Target, large ribosomal subunit protein eL31: MAPAKKGGEKKKGRSAINEVVTREYTINIHKRIHGVGFKKRAPRALKEIRKFAMKEMGTPDVRIDTRFNKAVWAKGIRNVPYRIRVQLSRKRNDEDSPNKLYTLVTYVPVTTFKNLQTVNVDEN

Starting design, a 67-residue minibinder: GELEELDRMIDILIAILKELFKEFDEAEAEAAANGGSEEEVEALKKEIMKLFYKLLELIDEEDELAQ

Here is the predicted structure of the unmutated complex.
């Protein structure tokens, strides 16, 4: 009988990749689109946000809520927000999908980014 | 050349998407205020996202060609 299988191992990350989870993040868009030409800034920002979500949630299937997409474009294609508060929700896909999980990116409206940290938004 | 043609296609898609976002706002407002069609709102969502992903493809092609 192995006496201490649990004692020395730590799980990296906050949740197993197969778990449903919701977290809020603040994304620094400005540093992610540095040097991008004016007409490509909003589309590139959304591409970088999808890439961020893929990395953070571990799913290749990332879906952008249309209202979030609109929020990034809201002041024109060139005037992308410096920071944006997002909710990343890893959810179960339909049975017909090649991936069991997907990540939905939604907009979190805030009046200030001061002292905002990455938080877990557990449903239960 | 190919870069100029991609650039023109990108400009066209950007213009279309800006108009669709406006239509989406109007459709949402009507659905909320007048019991309007949720089907119209969902159809616009699908069209917007379809064209948005196409735009990302064109931007990627232009970036690779211009390296």
């Amino acid at each position: 009988m192995a006496p201490a299988k649990k004692g020395g191992e730590k799980k990296k990350g906050r949740s197993a990749i197969n778990e449903v989870v919701t977290r809020e993040y603040t994304i620094n868009i400005h540093k992610r689109i540095h040097g991008v030409g004016f007409k490509k800034r909003a589309p590139r920002a959304l591409k970088e946000i999808r890439k961020f979500a893929m990395k953070e949630m571990g799913t290749p299937d990332v879906r952008i809520d249309t209202r979030f997409n609109k929020a990034v474009w809201a002041k024109g294609i060139r005037n992308v927000p410096y920071r944006i508060r997002v909710q990343l929700s890893r959810k179960r896909n339909d049975e017909d999908s090649p991936n069991k999980l997907y990540t939905l990116v939604t907009y979190v409206p805030v009046t200030t980014f001061k002292n905002l940290q990455t938080v877990n938004v557990d449903e239960n | 050349g190919e870069l100029e043609e991609l650039d023109r296609m990108i400009d066209i898609l950007i213009a279309i998407l800006k108009e669709l976002f406006k239509e989406f706002d109007e459709a949402e407002a009507e659905a909320a205020a007048n019991g309007g069609s949720e089907e119209e709102v969902e159809a616009l969502k699908k069209e917007i996202m379809k064209l948005f992903y196409k735009l990302l493809e064109l931007i990627d092609e232009e970036d690779e060609l211009a390296q």

All structures and binding effects here were computed, and none was tested by experiment.

Candidate 1 changed binder Phe52 to Gln, Tyr53 to Arg and Leu56 to Glu; predicted target binding was enhanced. On the binder's second helix, Leu56 had touched target Pro43, whereas Glu56 lay against target Lys47 and formed a salt bridge with Arg50. Gln52 kept the contact with target Leu46 and traded packing on Asn69 for a hydrogen bond to Trp73. Arg53, like the tyrosine, rested on target Arg50, now with like charges close together. The new polar pairings may have outweighed that repulsion. This candidate became the template for further mutations.

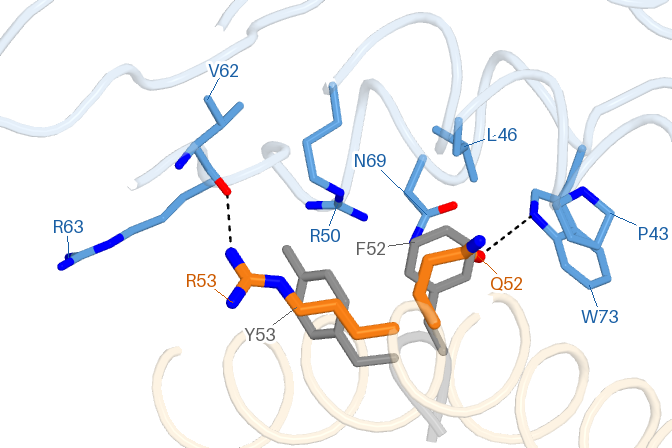
Phe52 to Gln and Tyr53 to Arg near target Leu46, Arg50 and Trp73, with old side chains gray, new ones orange and target residues blue. Dashes in these pictures mark polar contacts in a single prediction; the discussion ignores those that don't recur across predictions.

In candidate 2, the predicted outcome of Asp25 to Tyr and Gln52 to Leu was a large loss of binding. Asp25, on the first helix, had paired with target Lys70, and Gln52 had hydrogen-bonded to target Trp73. Tyrosine lacks the charge and leucine the amide for those interactions, although the complex was too uncertain to show what replaced them. The template stayed.

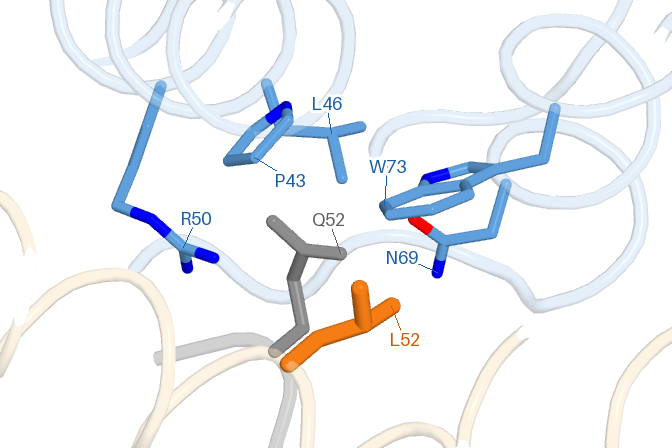
Gln52 to Leu, with target Leu46, Asn69 and Trp73.

According to the prediction, Phe21 to Asn and Lys45 to Leu made candidate 3 worse at holding the target. The Phe21 ring on the first helix had covered target Asn69, Lys70 and Trp73, while Asn21 made no lasting contact. Binder Ile14 and Lys18 also left target Trp73. Leu45 settled on target Thr66, which the lysine had only grazed, but this apparently could not make up for the missing ring. Neither mutation was kept.

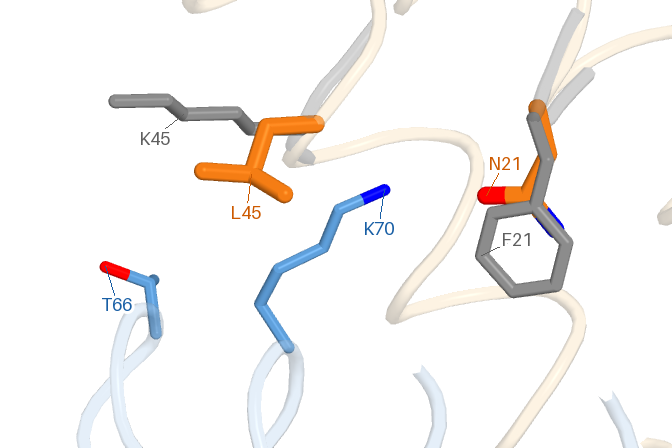
Phe21 to Asn and Lys45 to Leu near target Thr66 and Lys70, with the old binder overlaid on the new pose.

Candidate 4 carried Phe21 to Trp and Asp60 to Gln; predicted binding was greatly diminished. No reliable binding arrangement emerged. The larger ring may have fitted poorly beside target Trp73, and neutral glutamine could not reproduce the salt bridges from Asp60 to target Arg44 and Lys47. Both mutations were dropped.

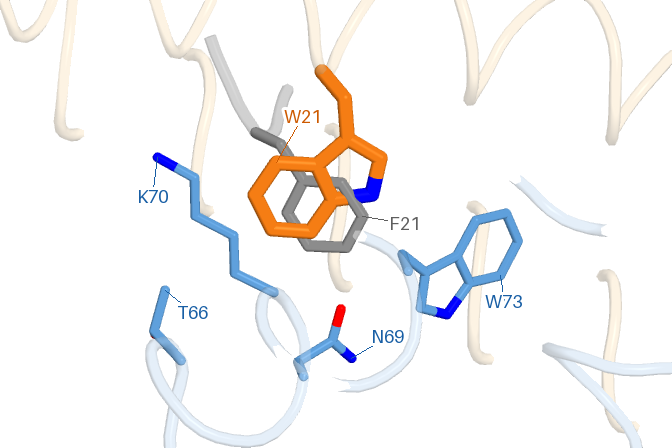
Phe21 to Trp, with target Asn69, Lys70 and Trp73.

For candidate 5, the computed outcome of Ile10 to His, Leu17 to Thr, Val41 to Ile and Ile59 to Leu was a gain in binding. Leu59, late in the second helix, retained target Lys40 and Pro43 and also reached Arg44 and Lys47, whose long carbon stems offer nonpolar surface. Position 10 shifted from target Lys39 to Lys40, which gained a salt bridge with binder Asp7. Position 17 stayed on target Trp73, and position 41 remained out of steady contact. Binder Gln52 moved its hydrogen bond from target Trp73 to the Pro43 backbone. Broader packing plausibly helped, though no mutation was isolated. All four entered the template.

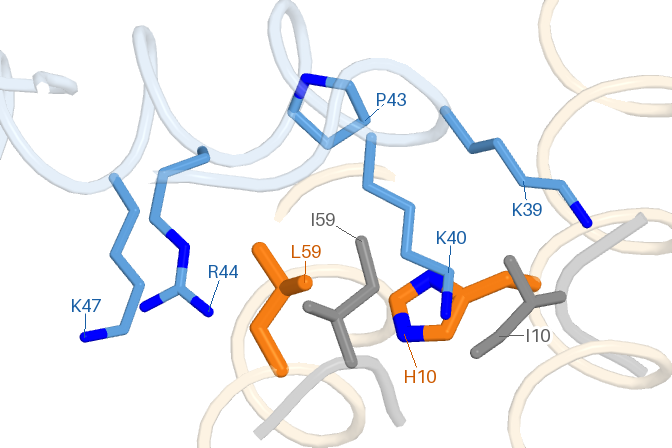
Ile59 to Leu and Ile10 to His, with target Lys39, Lys40, Pro43, Arg44 and Lys47.

As modeled, Phe24 to Met, Arg53 to Lys and Asp63 to Lys made candidate 6 much worse at holding the target. Met24 kept target Thr66 but lost Lys70. Lys53 still lay on target Arg50 without the arginine's hydrogen bond to the Val62 backbone. Lys63 gave up the salt bridge with target Arg44, and its positive charge probably suited this basic surface poorly. The template was unchanged.

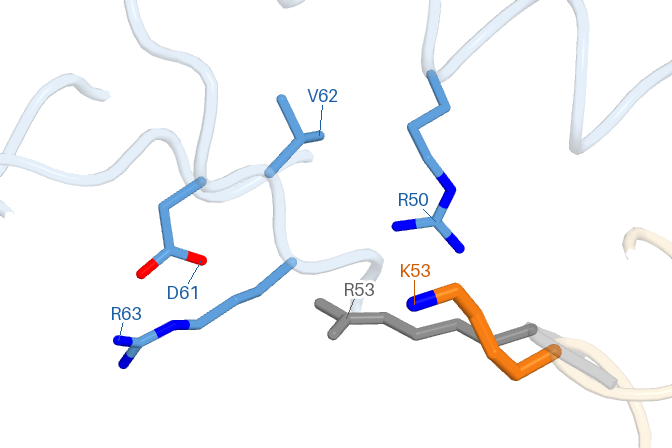
Arg53 to Lys, with target Arg50 and Val62.

Candidate 7 combined His10 to Asp, Leu55 to Met, Glu56 to Asp and Asp63 to Gln; predicted binding fell sharply. Met55 held target Pro43 but lost Trp73. The shorter Asp56 preserved the salt bridge with target Arg50 but no longer packed against it or Lys47. Gln63 exchanged a salt bridge with target Arg44 for a hydrogen bond to Lys47. A new salt bridge from Asp10 to target Lys40 seemingly did not compensate, and the set was discarded.

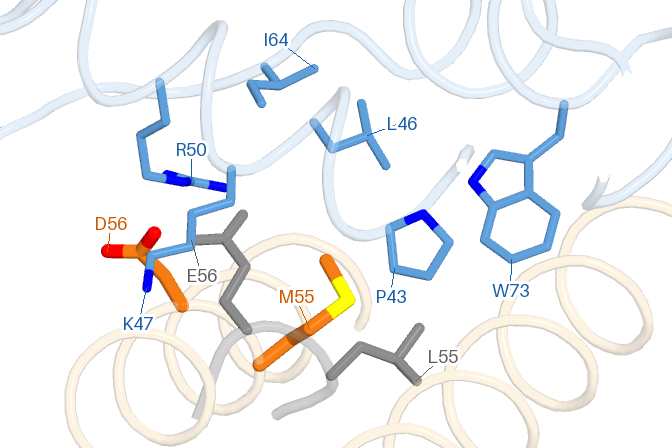
Glu56 to Asp and Leu55 to Met, with target Pro43, Lys47, Arg50 and Trp73.

In candidate 8, the expected outcome of Ile14 to Met, Phe24 to Ser and Asp63 to Gln was a large loss of binding. Ile14 had contacted target Trp73 and Ile77, Phe24 had covered target Thr66 and Lys70, and Asp63 had paired with target Arg44. Removing a ring and a charge together may have been costly, but the binder could not be placed reliably enough to tell. The template stood.

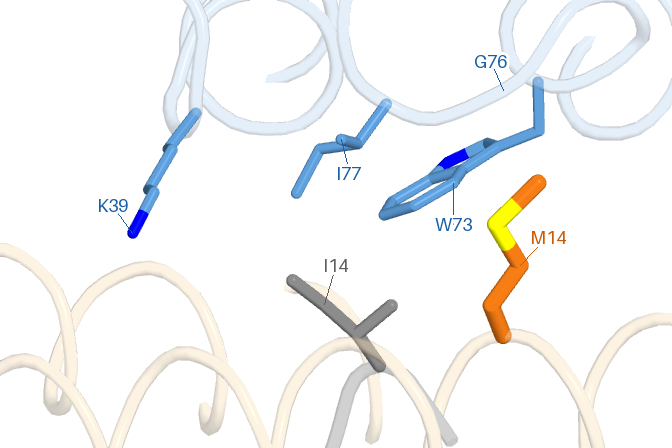
Ile14 to Met, with target Trp73 and Ile77.

According to the prediction, Glu28 to Arg and Leu55 to Tyr left candidate 9 worse at holding the target. Arg28 turned a salt bridge with target Arg67 into a likely repulsion. Tyr55 kept target Pro43 and hydrogen-bonded to the Lys39 backbone, but lost Trp73, as did binder Lys18. Neither mutation was carried forward.

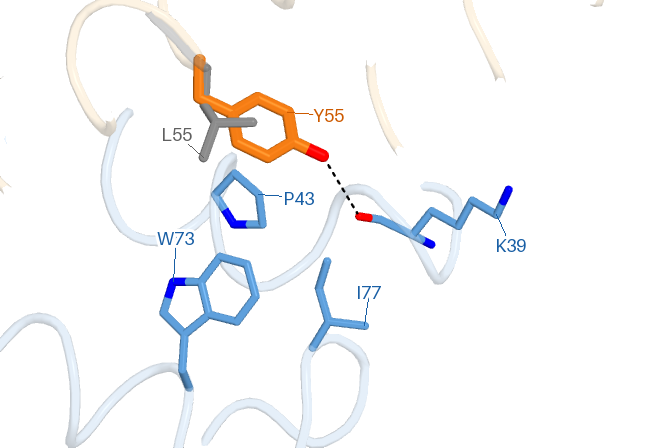
Leu55 to Tyr, with target Lys39, Pro43 and Trp73.

Candidate 10 introduced Phe21 to His and Arg53 to Pro; computed binding was greatly diminished. His21 still met target Trp73 and hydrogen-bonded to Asn69, but no longer covered Lys70. Pro53 lost the contacts with target Arg50 and Val62 and, lacking a backbone amide hydrogen, may have disturbed the second helix. The template was retained.

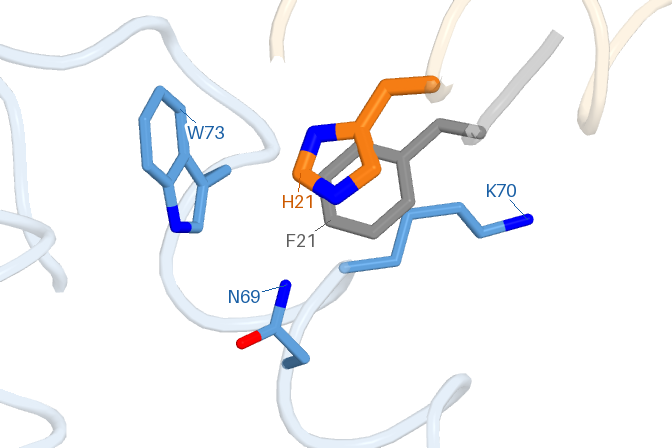
Phe21 to His, with target Asn69, Lys70 and Trp73.

For candidate 11, the predicted outcome of His10 to Trp, Phe21 to Asn and Gln52 to Tyr was a severe loss of binding. His10 had rested on target Lys40, and Gln52 had fitted against target Pro43 and Leu46. Bulky rings might have crowded those sites while Asn21 uncovered target Trp73, though no dependable complex was available to confirm this. All three were dropped.

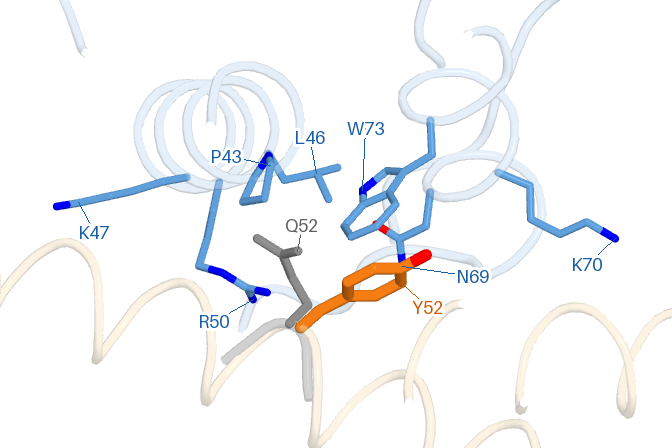
Gln52 to Tyr, with target Pro43, Leu46 and Trp73.

As modeled, Phe21 to Thr and Arg53 to Tyr made candidate 12 far worse at holding the target. Thr21 touched only target Lys70, giving up Asn69 and Trp73. Tyr53 preserved the arginine's contacts and replaced the charge conflict at target Arg50 with a hydrogen bond. The loss of the Phe21 ring therefore seemed the likelier cause. The template stayed.

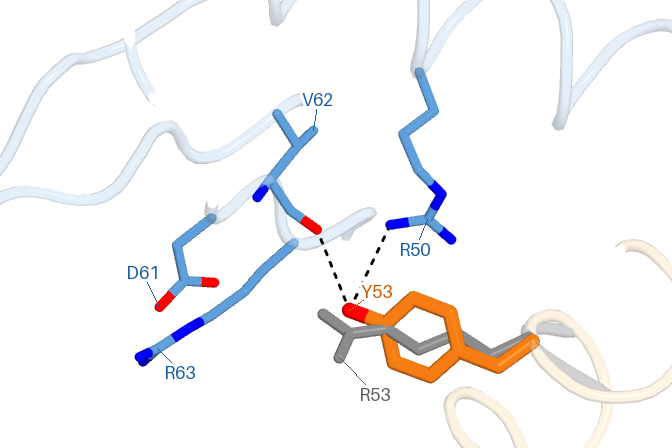
Arg53 to Tyr, with target Arg50 and Val62.

Candidate 13 carried Glu28 to Pro and Glu56 to Asp; predicted binding was diminished. Pro28 removed the salt bridge with target Arg67 and may have strained the first helix. Asp56 still touched target Lys47 and paired with Arg50, but lost the packing along that arginine. Binder Gln52 switched its hydrogen bond from target Pro43 to Arg50. The pair was set aside.

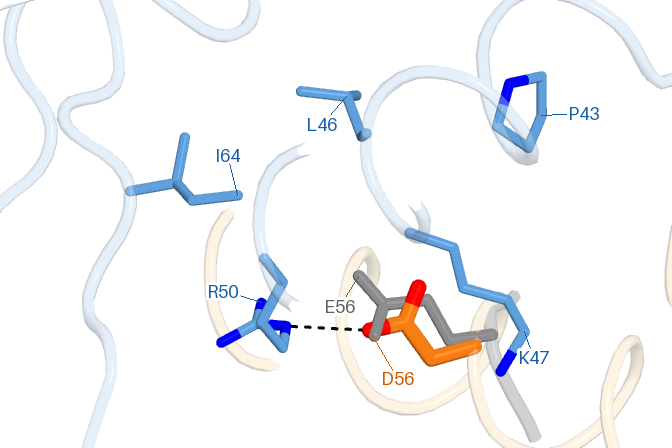
Glu56 to Asp, with target Lys47 and Arg50.

In candidate 14, the computed outcome of Leu58 to Val and Glu62 to Gln was a gain in binding. Position 58 had no persistent target contact before or after. Gln62 only brushed target Lys40, which lost its salt bridges with binder Glu62 and Asp7, while binder Ile14 gained contact with target Pro43. These contacts did not readily explain the gain. Both mutations joined the template.

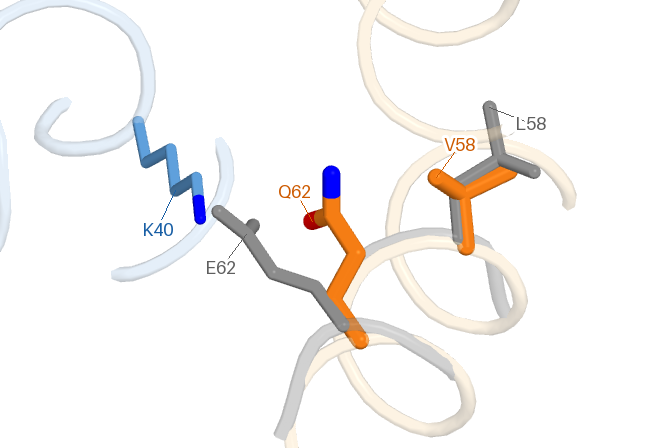
Glu62 to Gln and Leu58 to Val, with target Lys40.

According to the prediction, Ile14 to Val and Ile16 to Arg made candidate 15 better at holding the target. The smaller Val14 kept target Trp73 and Ile77 but released Pro43, and neither residue at position 16 steadily engaged the target. Arginine may have suited that side of the first helix, but the contacts offered no clear reason. This candidate became the template.

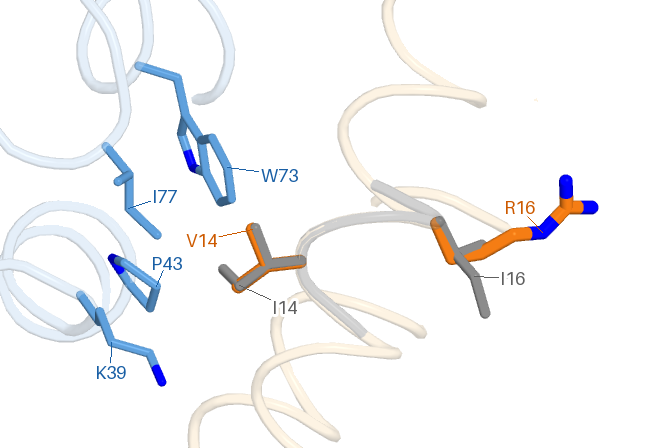
Ile14 to Val and Ile16 to Arg, with target Pro43, Trp73 and Ile77.

Candidate 16 changed Lys45 to Met and Glu56 to Lys; predicted binding was greatly diminished. Lys45 had scarcely reached target Thr66, whereas Glu56 had lain against target Lys47 and paired with Arg50. A positive charge beside those two basic residues was the more plausible problem, although the model gave no trustworthy placement. The template was kept.

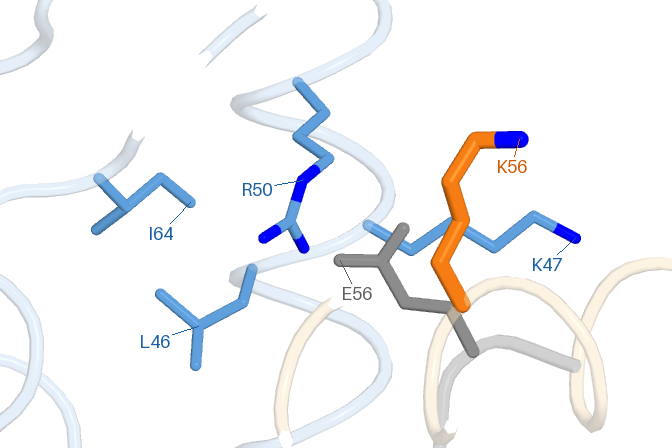
Glu56 to Lys, with target Lys47 and Arg50.

The best design was candidate 15, predicted to bind far better than the start: GELEELDRMHDILVARTKELFKEFDEAEAEAAANGGSEEEIEALKKEIMKLQRKLEEVLDEQDELAQ

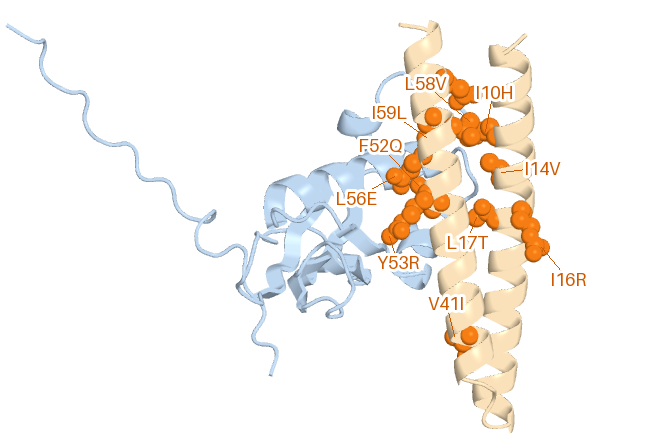
The final complex, with the target pale blue, the binder pale orange and side chains that differ from the start as orange spheres.

The predictions favored two helices covering target Trp73 and Pro43, surrounded by acids facing the target's lysines and arginines. On the first helix, binder Val14, Thr17, Lys18 and Phe21 shared target Trp73, with binder Phe24 on target Thr66 and Lys70. Every candidate that replaced either phenylalanine fared worse, though always with other mutations present. On the second helix, the favored side chains were a hydrogen-bonding glutamine at 52, leucines at 55 and 59 against target Pro43, and a glutamate at 56, long enough both to pack against target Arg50 and to pair with it.

Around this core, the preferred design paired binder Asp7 and Asp11 with target Lys39, and binder Asp25, Glu28, Asp60 and Asp63 with target Lys70, Arg67, Lys47 and Arg44, respectively. Not every salt bridge appeared necessary, since binder Glu62 was neutralized in an improved candidate. The predictions disfavored designs with positive charges at binder positions 28, 56 or 63, a shorter acid at 56, a smaller or larger residue at 21, or proline within either helix.